Mutations in a nanobody designed against an archaeal SlyX family protein

Target, a SlyX family protein from Archaea: MNQQEELMDSILNTDLEIIETVRSLQKENWNDENLKNQVTDLLKIHDETITKLRSLQSDDHGCDCGHDHS

Starting nanobody (VHH), numbered sequentially along the chain: QVQLQESGGGLVQAGGSLRLSCAASGRSISDYAMGWFRKAPGKEREFVAAIRRISGIIYYADSVKGRFAFSRDNAKNTVYLQMNSLKPEDTAVYYCVAAKYLLGGGYSADDYDYWGQGTQVTVSS

Predicted complex (target, then binder):
């Protein structure tokens, strides 16, 4: 599995855990600080993984018109 | 795909302890949500314990909290269920389970794609 596929797999699994943790929070009427912290930690993992994936997708490409990197 | 082999079951007196092992092959357990289910005669398969793949959070059925401890050893490609303070109602066939993508909460047997053959635990009074 190449690095892009590994990152996409990690994002999918992280997002599935976020959804289930939020469902547990809903069941607790949004009153569980440990579950809130778990969602926060998972969102950080998601954002870090997205950053890595974007850096792979924004690798060099020739530009004969100037600046096209986002 | 991943293949799961349980061991460590047997006959034990009430109040006793057993440690179940589940050795995985074919794939790394670090790529899976892993868990334990049990089936007693005349009952549906029942959730016992599981670990989330990404967060590593371990969670238990209410009936076993404080008595059972799930652990994972990635280097040995093995998960464990330490069962303490055993009761006759813990008598069941215990199954190791895995899912690459856990599409539910992990509390239903249908959430898991891979199942071992089971190991019998019998707790005498």
């Amino acid at each position: 599995m190449n690095q892009q596929e590994e990152l996409m797999d990690s994002i999918l699994n992280t997002d599935l855990e976020i959804i289930e943790t939020v469902r547990s929070l809903q069941k607790e009427n949004w009153n569980d600080e440990n579950l809130k912290n778990q969602v926060t930690d998972l969102l950080k993992i998601h954002d870090e993984t997205i950053t890595k994936l974007r850096s792979l997708q924004s690798d060099d490409h020739g530009c004969d018109c100037g600046h096209d990197h986002s | 795909q991943v293949q799961l082999q349980e061991s460590g079951g047997g006959l034990v007196q009430a109040g006793g302890s057993l440690r179940l092992s589940c050795a995985a092959s074919g794939r790394s357990i670090s790529d899976y949500a892993m868990g334990w289910f049990r089936k007693a005669p005349g009952k549906e398969r029942e959730f016992v314990a599981a670990i989330r793949r990404i967060s590593g959070i371990i969670y238990y059925a209410d009936s076993v909290k404080g008595r059972f401890a799930f652990s994972r050893d990635n280097a040995k490609n093995t998960v464990y269920l330490q069962m303490n303070s055993l009761k006759p109602e813990d008598t069941a066939v215990y199954y190791c389970v895995a899912a690459k993508y856990l599409l539910g909460g992990g509390y239903s047997a249908d959430d898991y794609d891979y199942w071992g053959q089971g190991t019998q635990v019998t707790v005498s009074s």

All structures and binding changes described here are a computational model's predictions, not experimental observations.

Candidate 1 introduced R52K in CDR2 and G104D in CDR3 of the nanobody, and scored level with the starting design. Like the arginine, K52 lay against target E17, and it added a salt bridge to target E20. D104 made no lasting contact, while binder Y101 gained one with target L16. These additions brought no net predicted benefit, so the starting design remained the current lead.

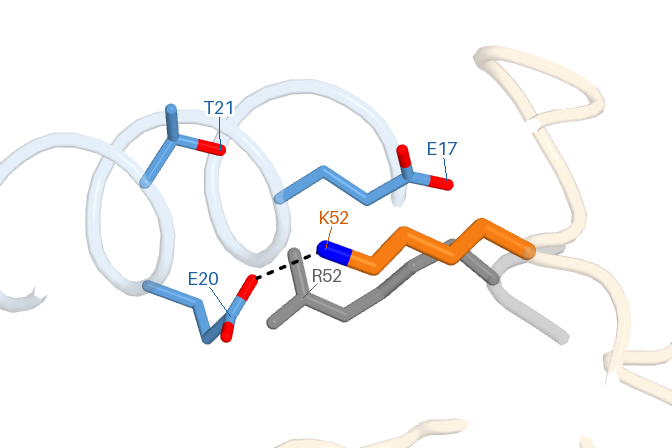
R52K beside target E17, E20 and T21, with the old side chain gray, the new one orange and target residues blue. Each close-up shows one of several predicted models, with close polar atoms joined by dashes; a bond that most other predictions lack is treated as absent in the text.

Candidate 2 carried Y101F in CDR3, which left predicted binding essentially unchanged and was not retained. The phenylalanine lost the tyrosine's hydrogen bond to target D9 but still rested on D9, L12 and N13. The ring therefore appeared to matter more than its hydroxyl.

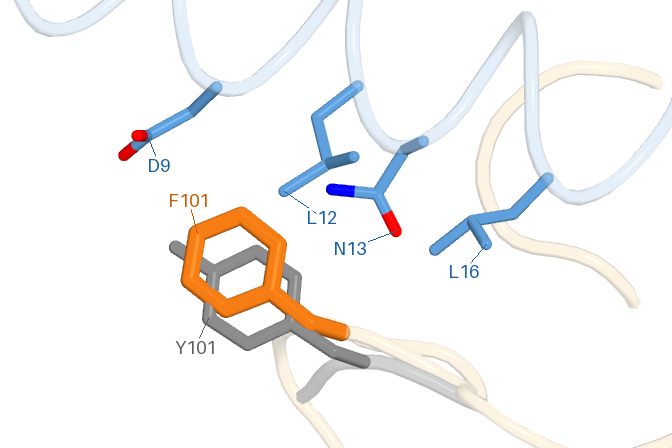
Y101F with target D9, L12, N13 and L16.

Candidate 3 combined G104D and G105S, and the calculation did not distinguish it from the current lead. Both glycines had only grazed target E20, as did S105. D104 placed a negative charge near that glutamate without an evident penalty, suggesting a peripheral site. Neither mutation was kept.

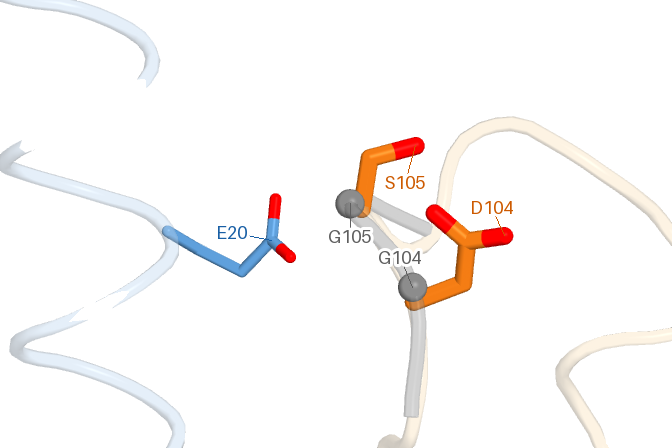
G104D and G105S near target E20.

Candidate 4, I54L in CDR2, scored far below the current lead. I54 had nestled among target N13, T14, E17, L42 and I45 and formed a backbone hydrogen bond with E17. With leucine, the nanobody could not be placed reliably. Because the two side chains differ mainly in where they branch, the site probably demands a particular shape as well as hydrophobicity.

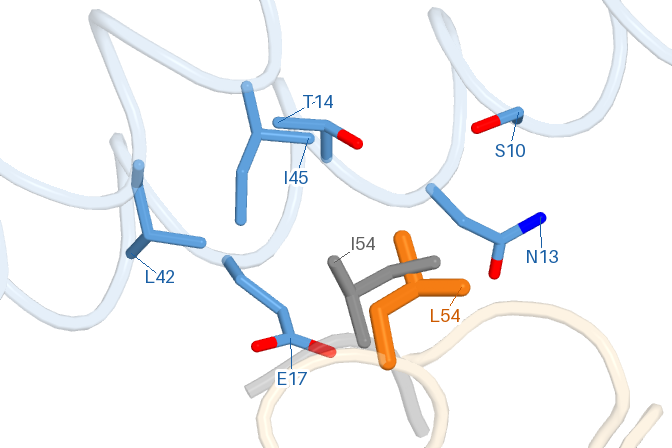
I54L overlaid on the earlier pose, with target N13, T14, E17, L42 and I45.

Candidate 5 paired R53N with I54R and gave a large predicted loss. Binder R53 had formed a salt bridge with target D9, leaned on N13 and shared a backbone hydrogen bond with E17. The variant had no dependable binding mode. Removing the salt bridge and putting a charge beside target L42 and I45 could both have contributed.

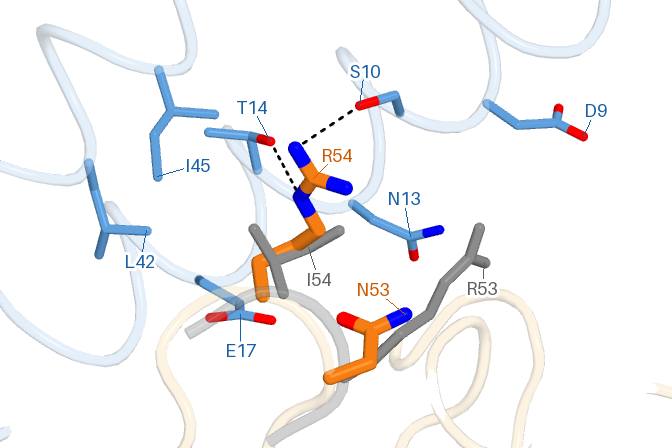
R53N and I54R with target D9, N13, T14, E17, L42 and I45.

Candidate 6 contained I54K alone and was strongly disfavored by the calculation. No credible complex emerged. Although target E17 offered an opposite charge nearby, a long, flexible lysine was presumably a poor substitute for the compact isoleucine against L42 and I45.

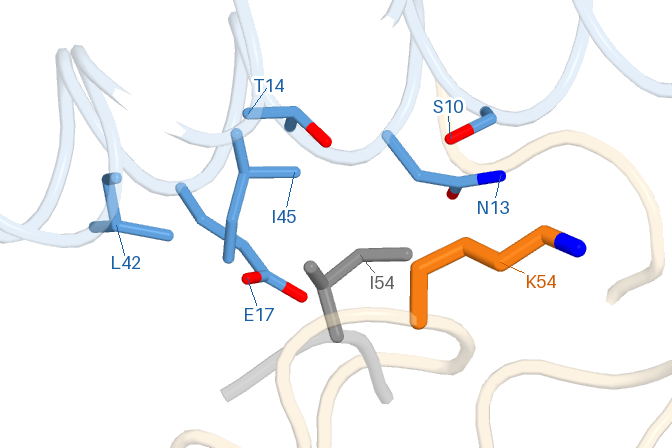
I54K among target N13, T14, E17, L42 and I45.

For candidate 7, S55K in CDR2, the result was a large predicted loss. The serine had made both side-chain and backbone hydrogen bonds with target E17, whereas the lysine variant had no well-defined position on the target. A positive charge did not appear to suit this spot, despite the neighboring acid.

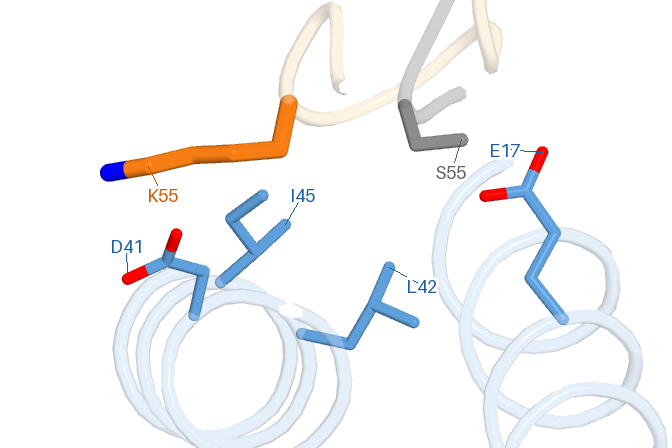
S55K with target E17, D41, L42 and I45.

Candidate 8, S55L, scored above the current lead and replaced it. The leucine gave up the serine's side-chain hydrogen bond but kept the backbone bond with target E17, and it reached target Q38, D41 and L42. Covering this additional helical surface, particularly the nonpolar L42, was probably worth more than the lost polar contact.

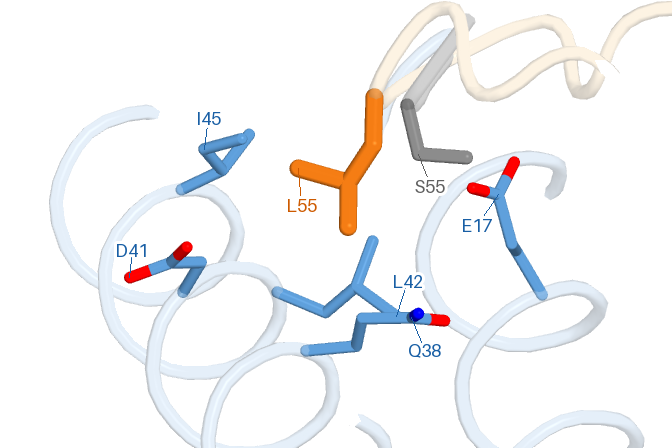
S55L with target E17, Q38, D41, L42 and I45.

Candidate 9 added R53L and G104H and was favored by the calculation, so both were carried forward. In the S55L background, binder R53 had touched only target N13, without its original salt bridge to D9. L53 preserved the N13 contact and restored the backbone hydrogen bond with E17, while H104, like the glycine, only skimmed target E20. The contacts pointed toward position 53, but the two mutations were not separated.

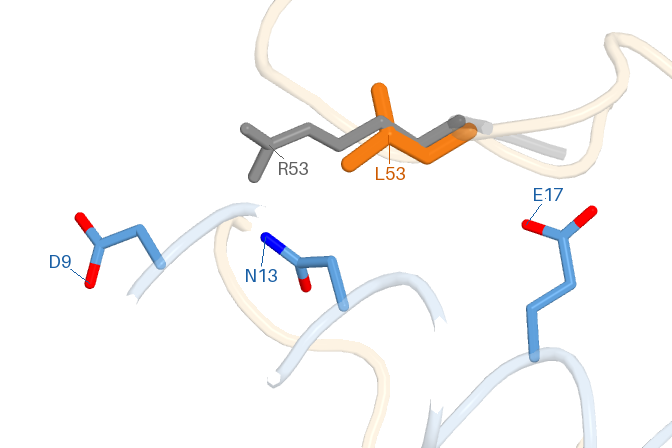
R53L with target D9, N13 and E17.

Candidate 10, with R52H and L55R, scored far below the current lead. R52 had rested on target E17, and L55 on Q38, D41 and L42; the variant could not be docked with confidence. The result echoed that of lysine at position 55, although the histidine may have shared the responsibility.

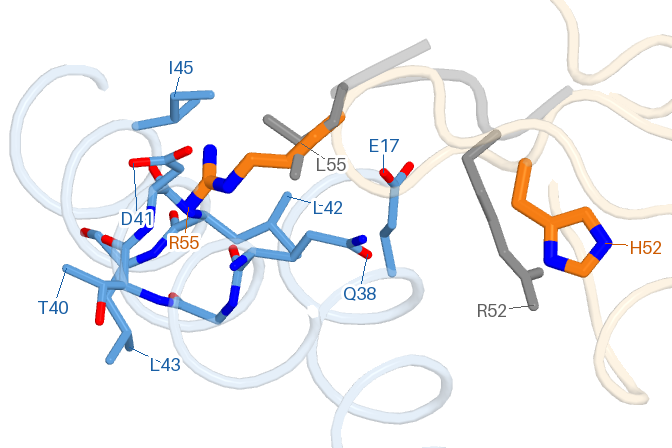
R52H and L55R overlaid on the earlier pose, with target E17, Q38, D41, L42 and I45.

Candidate 11 carried Y101V and gave a predicted loss. Valine still met target L12 and N13 but neither touched nor hydrogen-bonded to D9, and binder L103 lost its contact with target L16. Since phenylalanine had been tolerated, the likely cause was the missing ring, which may also help to position the rest of CDR3.

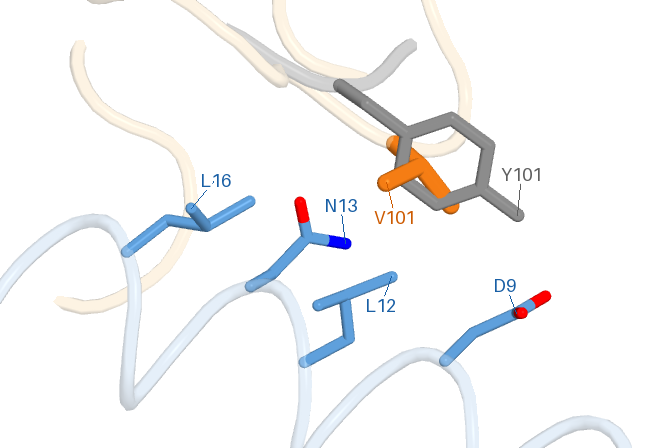
Y101V with target D9, L12, N13 and L16.

Candidate 12, I54Y, was heavily disfavored by the calculation. The isoleucine's contacts with target N13, T14, E17, L42 and I45 gave way to an uncertain placement of the nanobody. An aromatic ring was plausibly too bulky for a site that had not accepted even leucine.

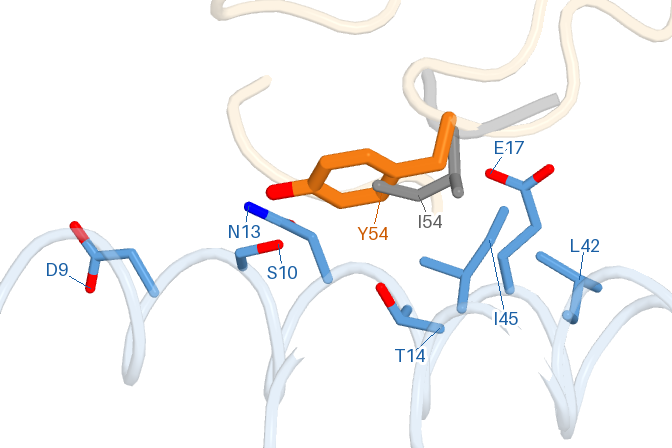
I54Y overlaid on the earlier pose, with target N13, T14, E17, L42 and I45.

Candidate 13 combined I54T with L103R in CDR3 and scored far below the current lead. No reliable complex was obtained. Threonine branches like isoleucine but is smaller and polar, and arginine replaced a nonpolar contact with target L16. Either change could have weakened predicted binding.

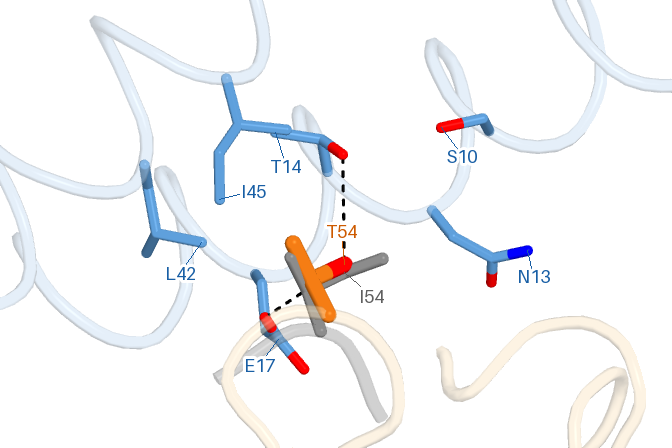
I54T with target N13, T14, E17, L42 and I45.

Candidate 14 introduced Y101F and L103Y, gave a predicted gain and became the current lead. F101 stayed against target D9, L12 and N13 without the hydrogen bond to D9, and Y103 took over the contact with L16. Elsewhere, binder L55 lost touch with target D41. Y101F had been neutral in the starting design, which suggested that the broader tyrosine covered L16 better, but L103Y was not examined alone.

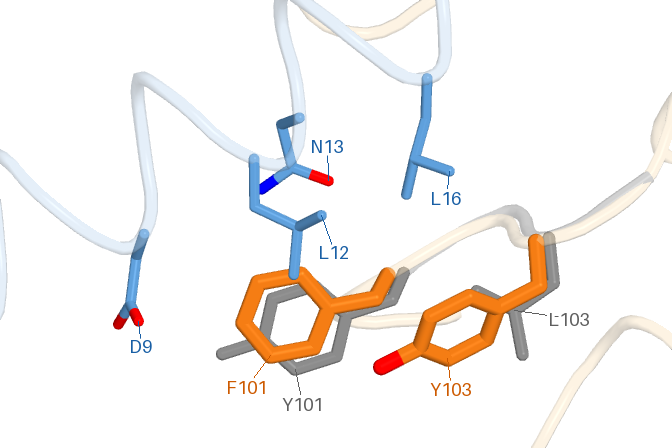
Y101F and L103Y with target D9, L12, N13 and L16.

Candidate 15, L55T with F101T, produced a large predicted loss. L55 had covered target Q38 and L42, and F101 had covered D9, L12 and N13. With small polar side chains at both positions, the binding mode was unresolved, perhaps because CDR2 and CDR3 lost nonpolar surface together.

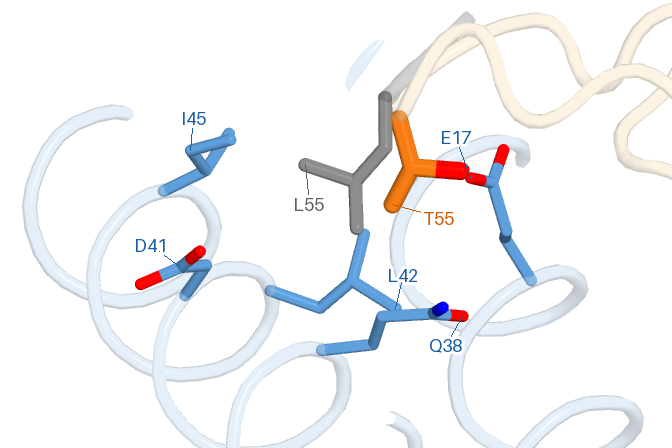
L55T overlaid on the earlier pose, with target E17, Q38, D41, L42 and I45.

Candidate 16 carried L53Y and H104N and scored far below the current lead. Y53 nevertheless kept the contact with target N13 and the backbone hydrogen bond with E17, and N104 remained at the fringe of E20. The contacts did not explain the drop, and it could not be assigned to either mutation.

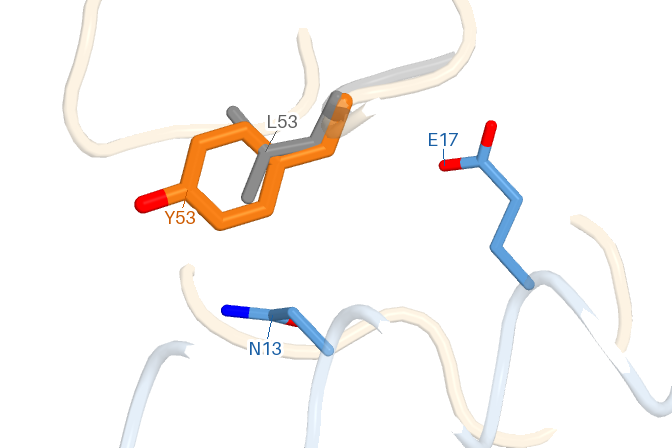
L53Y with target N13 and E17.

Candidate 17 joined I54Y to the reversion F101Y, and the calculation strongly disfavored it. The model found no convincing arrangement to replace the contacts of I54 and F101. Tyrosine had been accommodated at position 101 in earlier leads, making position 54 the more likely cause.

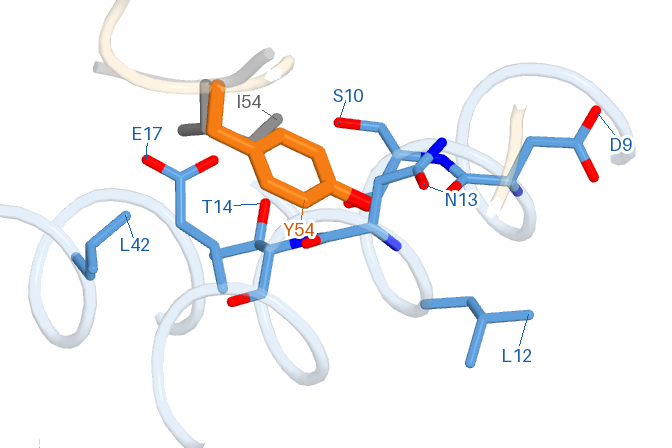
I54Y overlaid on the earlier pose, with target N13, T14, E17 and L42.

Candidate 18 placed I54Y alone in the current lead and again gave a large predicted loss. The nanobody's position was uncertain once the isoleucine no longer sat against target T14, L42 and I45. This mutation was thus sufficient for a loss like that of candidate 17, and the improved CDR3 did not rescue it.

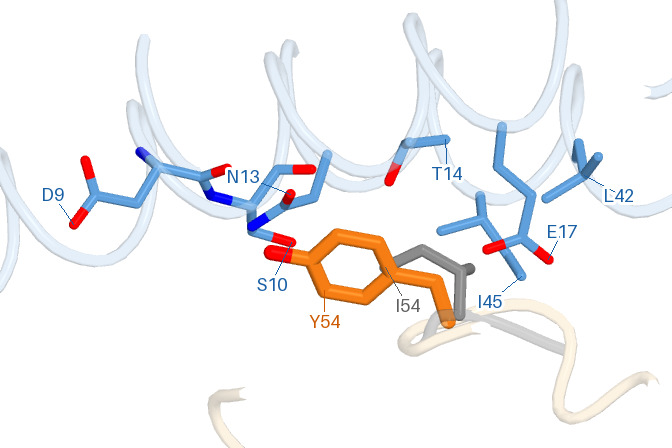
I54Y overlaid on the earlier pose, with target N13, T14, E17, L42 and I45.

Candidate 19, F101D with Y103S, scored far below the current lead and yielded no trustworthy complex. The pair removed the aromatic rings that had covered target L12 and L16, and it put an acid at a position that had faced target D9. Lost nonpolar contact and charge repulsion were both plausible explanations.

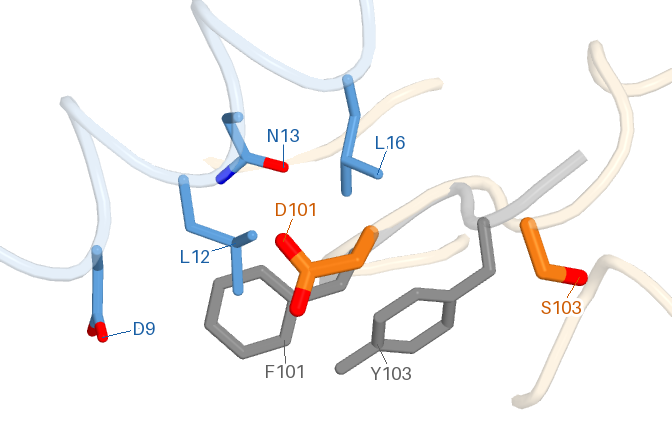
F101D and Y103S overlaid on the earlier pose, with target D9, L12, N13 and L16.

The best design overall was candidate 14, which carried R53L, S55L, Y101F, L103Y and G104H. It scored far above the starting design, and its interface was predicted with confidence.

Final sequence: QVQLQESGGGLVQAGGSLRLSCAASGRSISDYAMGWFRKAPGKEREFVAAIRLILGIIYYADSVKGRFAFSRDNAKNTVYLQMNSLKPEDTAVYYCVAAKFLYHGGYSADDYDYWGQGTQVTVSS

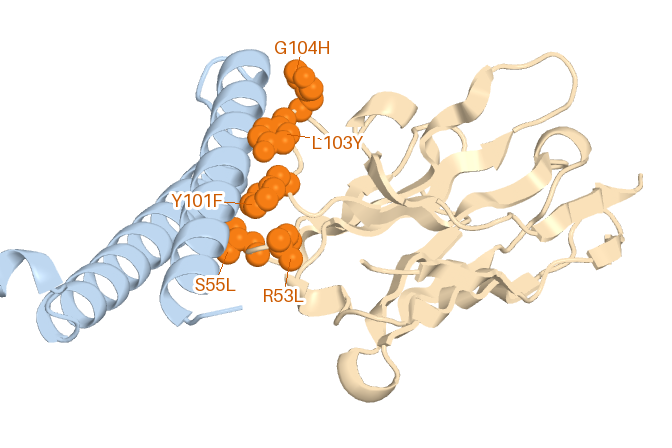
The final complex, with the target pale blue, the nanobody pale orange and side chains that differ from the start as orange spheres.

Overall, the predictions favored well-fitted nonpolar and aromatic side chains against this helical target, despite its many acidic residues. In CDR2, the central requirement was isoleucine at position 54, against target N13, T14, E17, L42 and I45. Leucine was favored at 55, over target Q38 and L42, and was also present at 53, beside N13, where its benefit was not separated from that of H104. Binder residues 53 to 55 made backbone hydrogen bonds with target E17, while R52 lay against E17 and I57 against Q38.

In CDR3, the predictions favored an aromatic ring at 101, over target D9, L12 and N13, and a large nonpolar or aromatic residue at 103, over L16, with phenylalanine and tyrosine the best pair examined. Binder K100, which was never mutated, formed a salt bridge with target D9 and a backbone hydrogen bond with N13 in the final model. Positions 104 and 105 made little contact.

The calculation argued against every replacement tried for I54, even leucine, against a positive charge at 55, and against a small side chain at 101. Arginine or serine at 103, and the combination of L53Y with H104N, were also disfavored, though only on the evidence of paired mutations. A new salt bridge to target E20 came with no net predicted gain, so the predictions favored covering the target's exposed leucines over pairing its charges.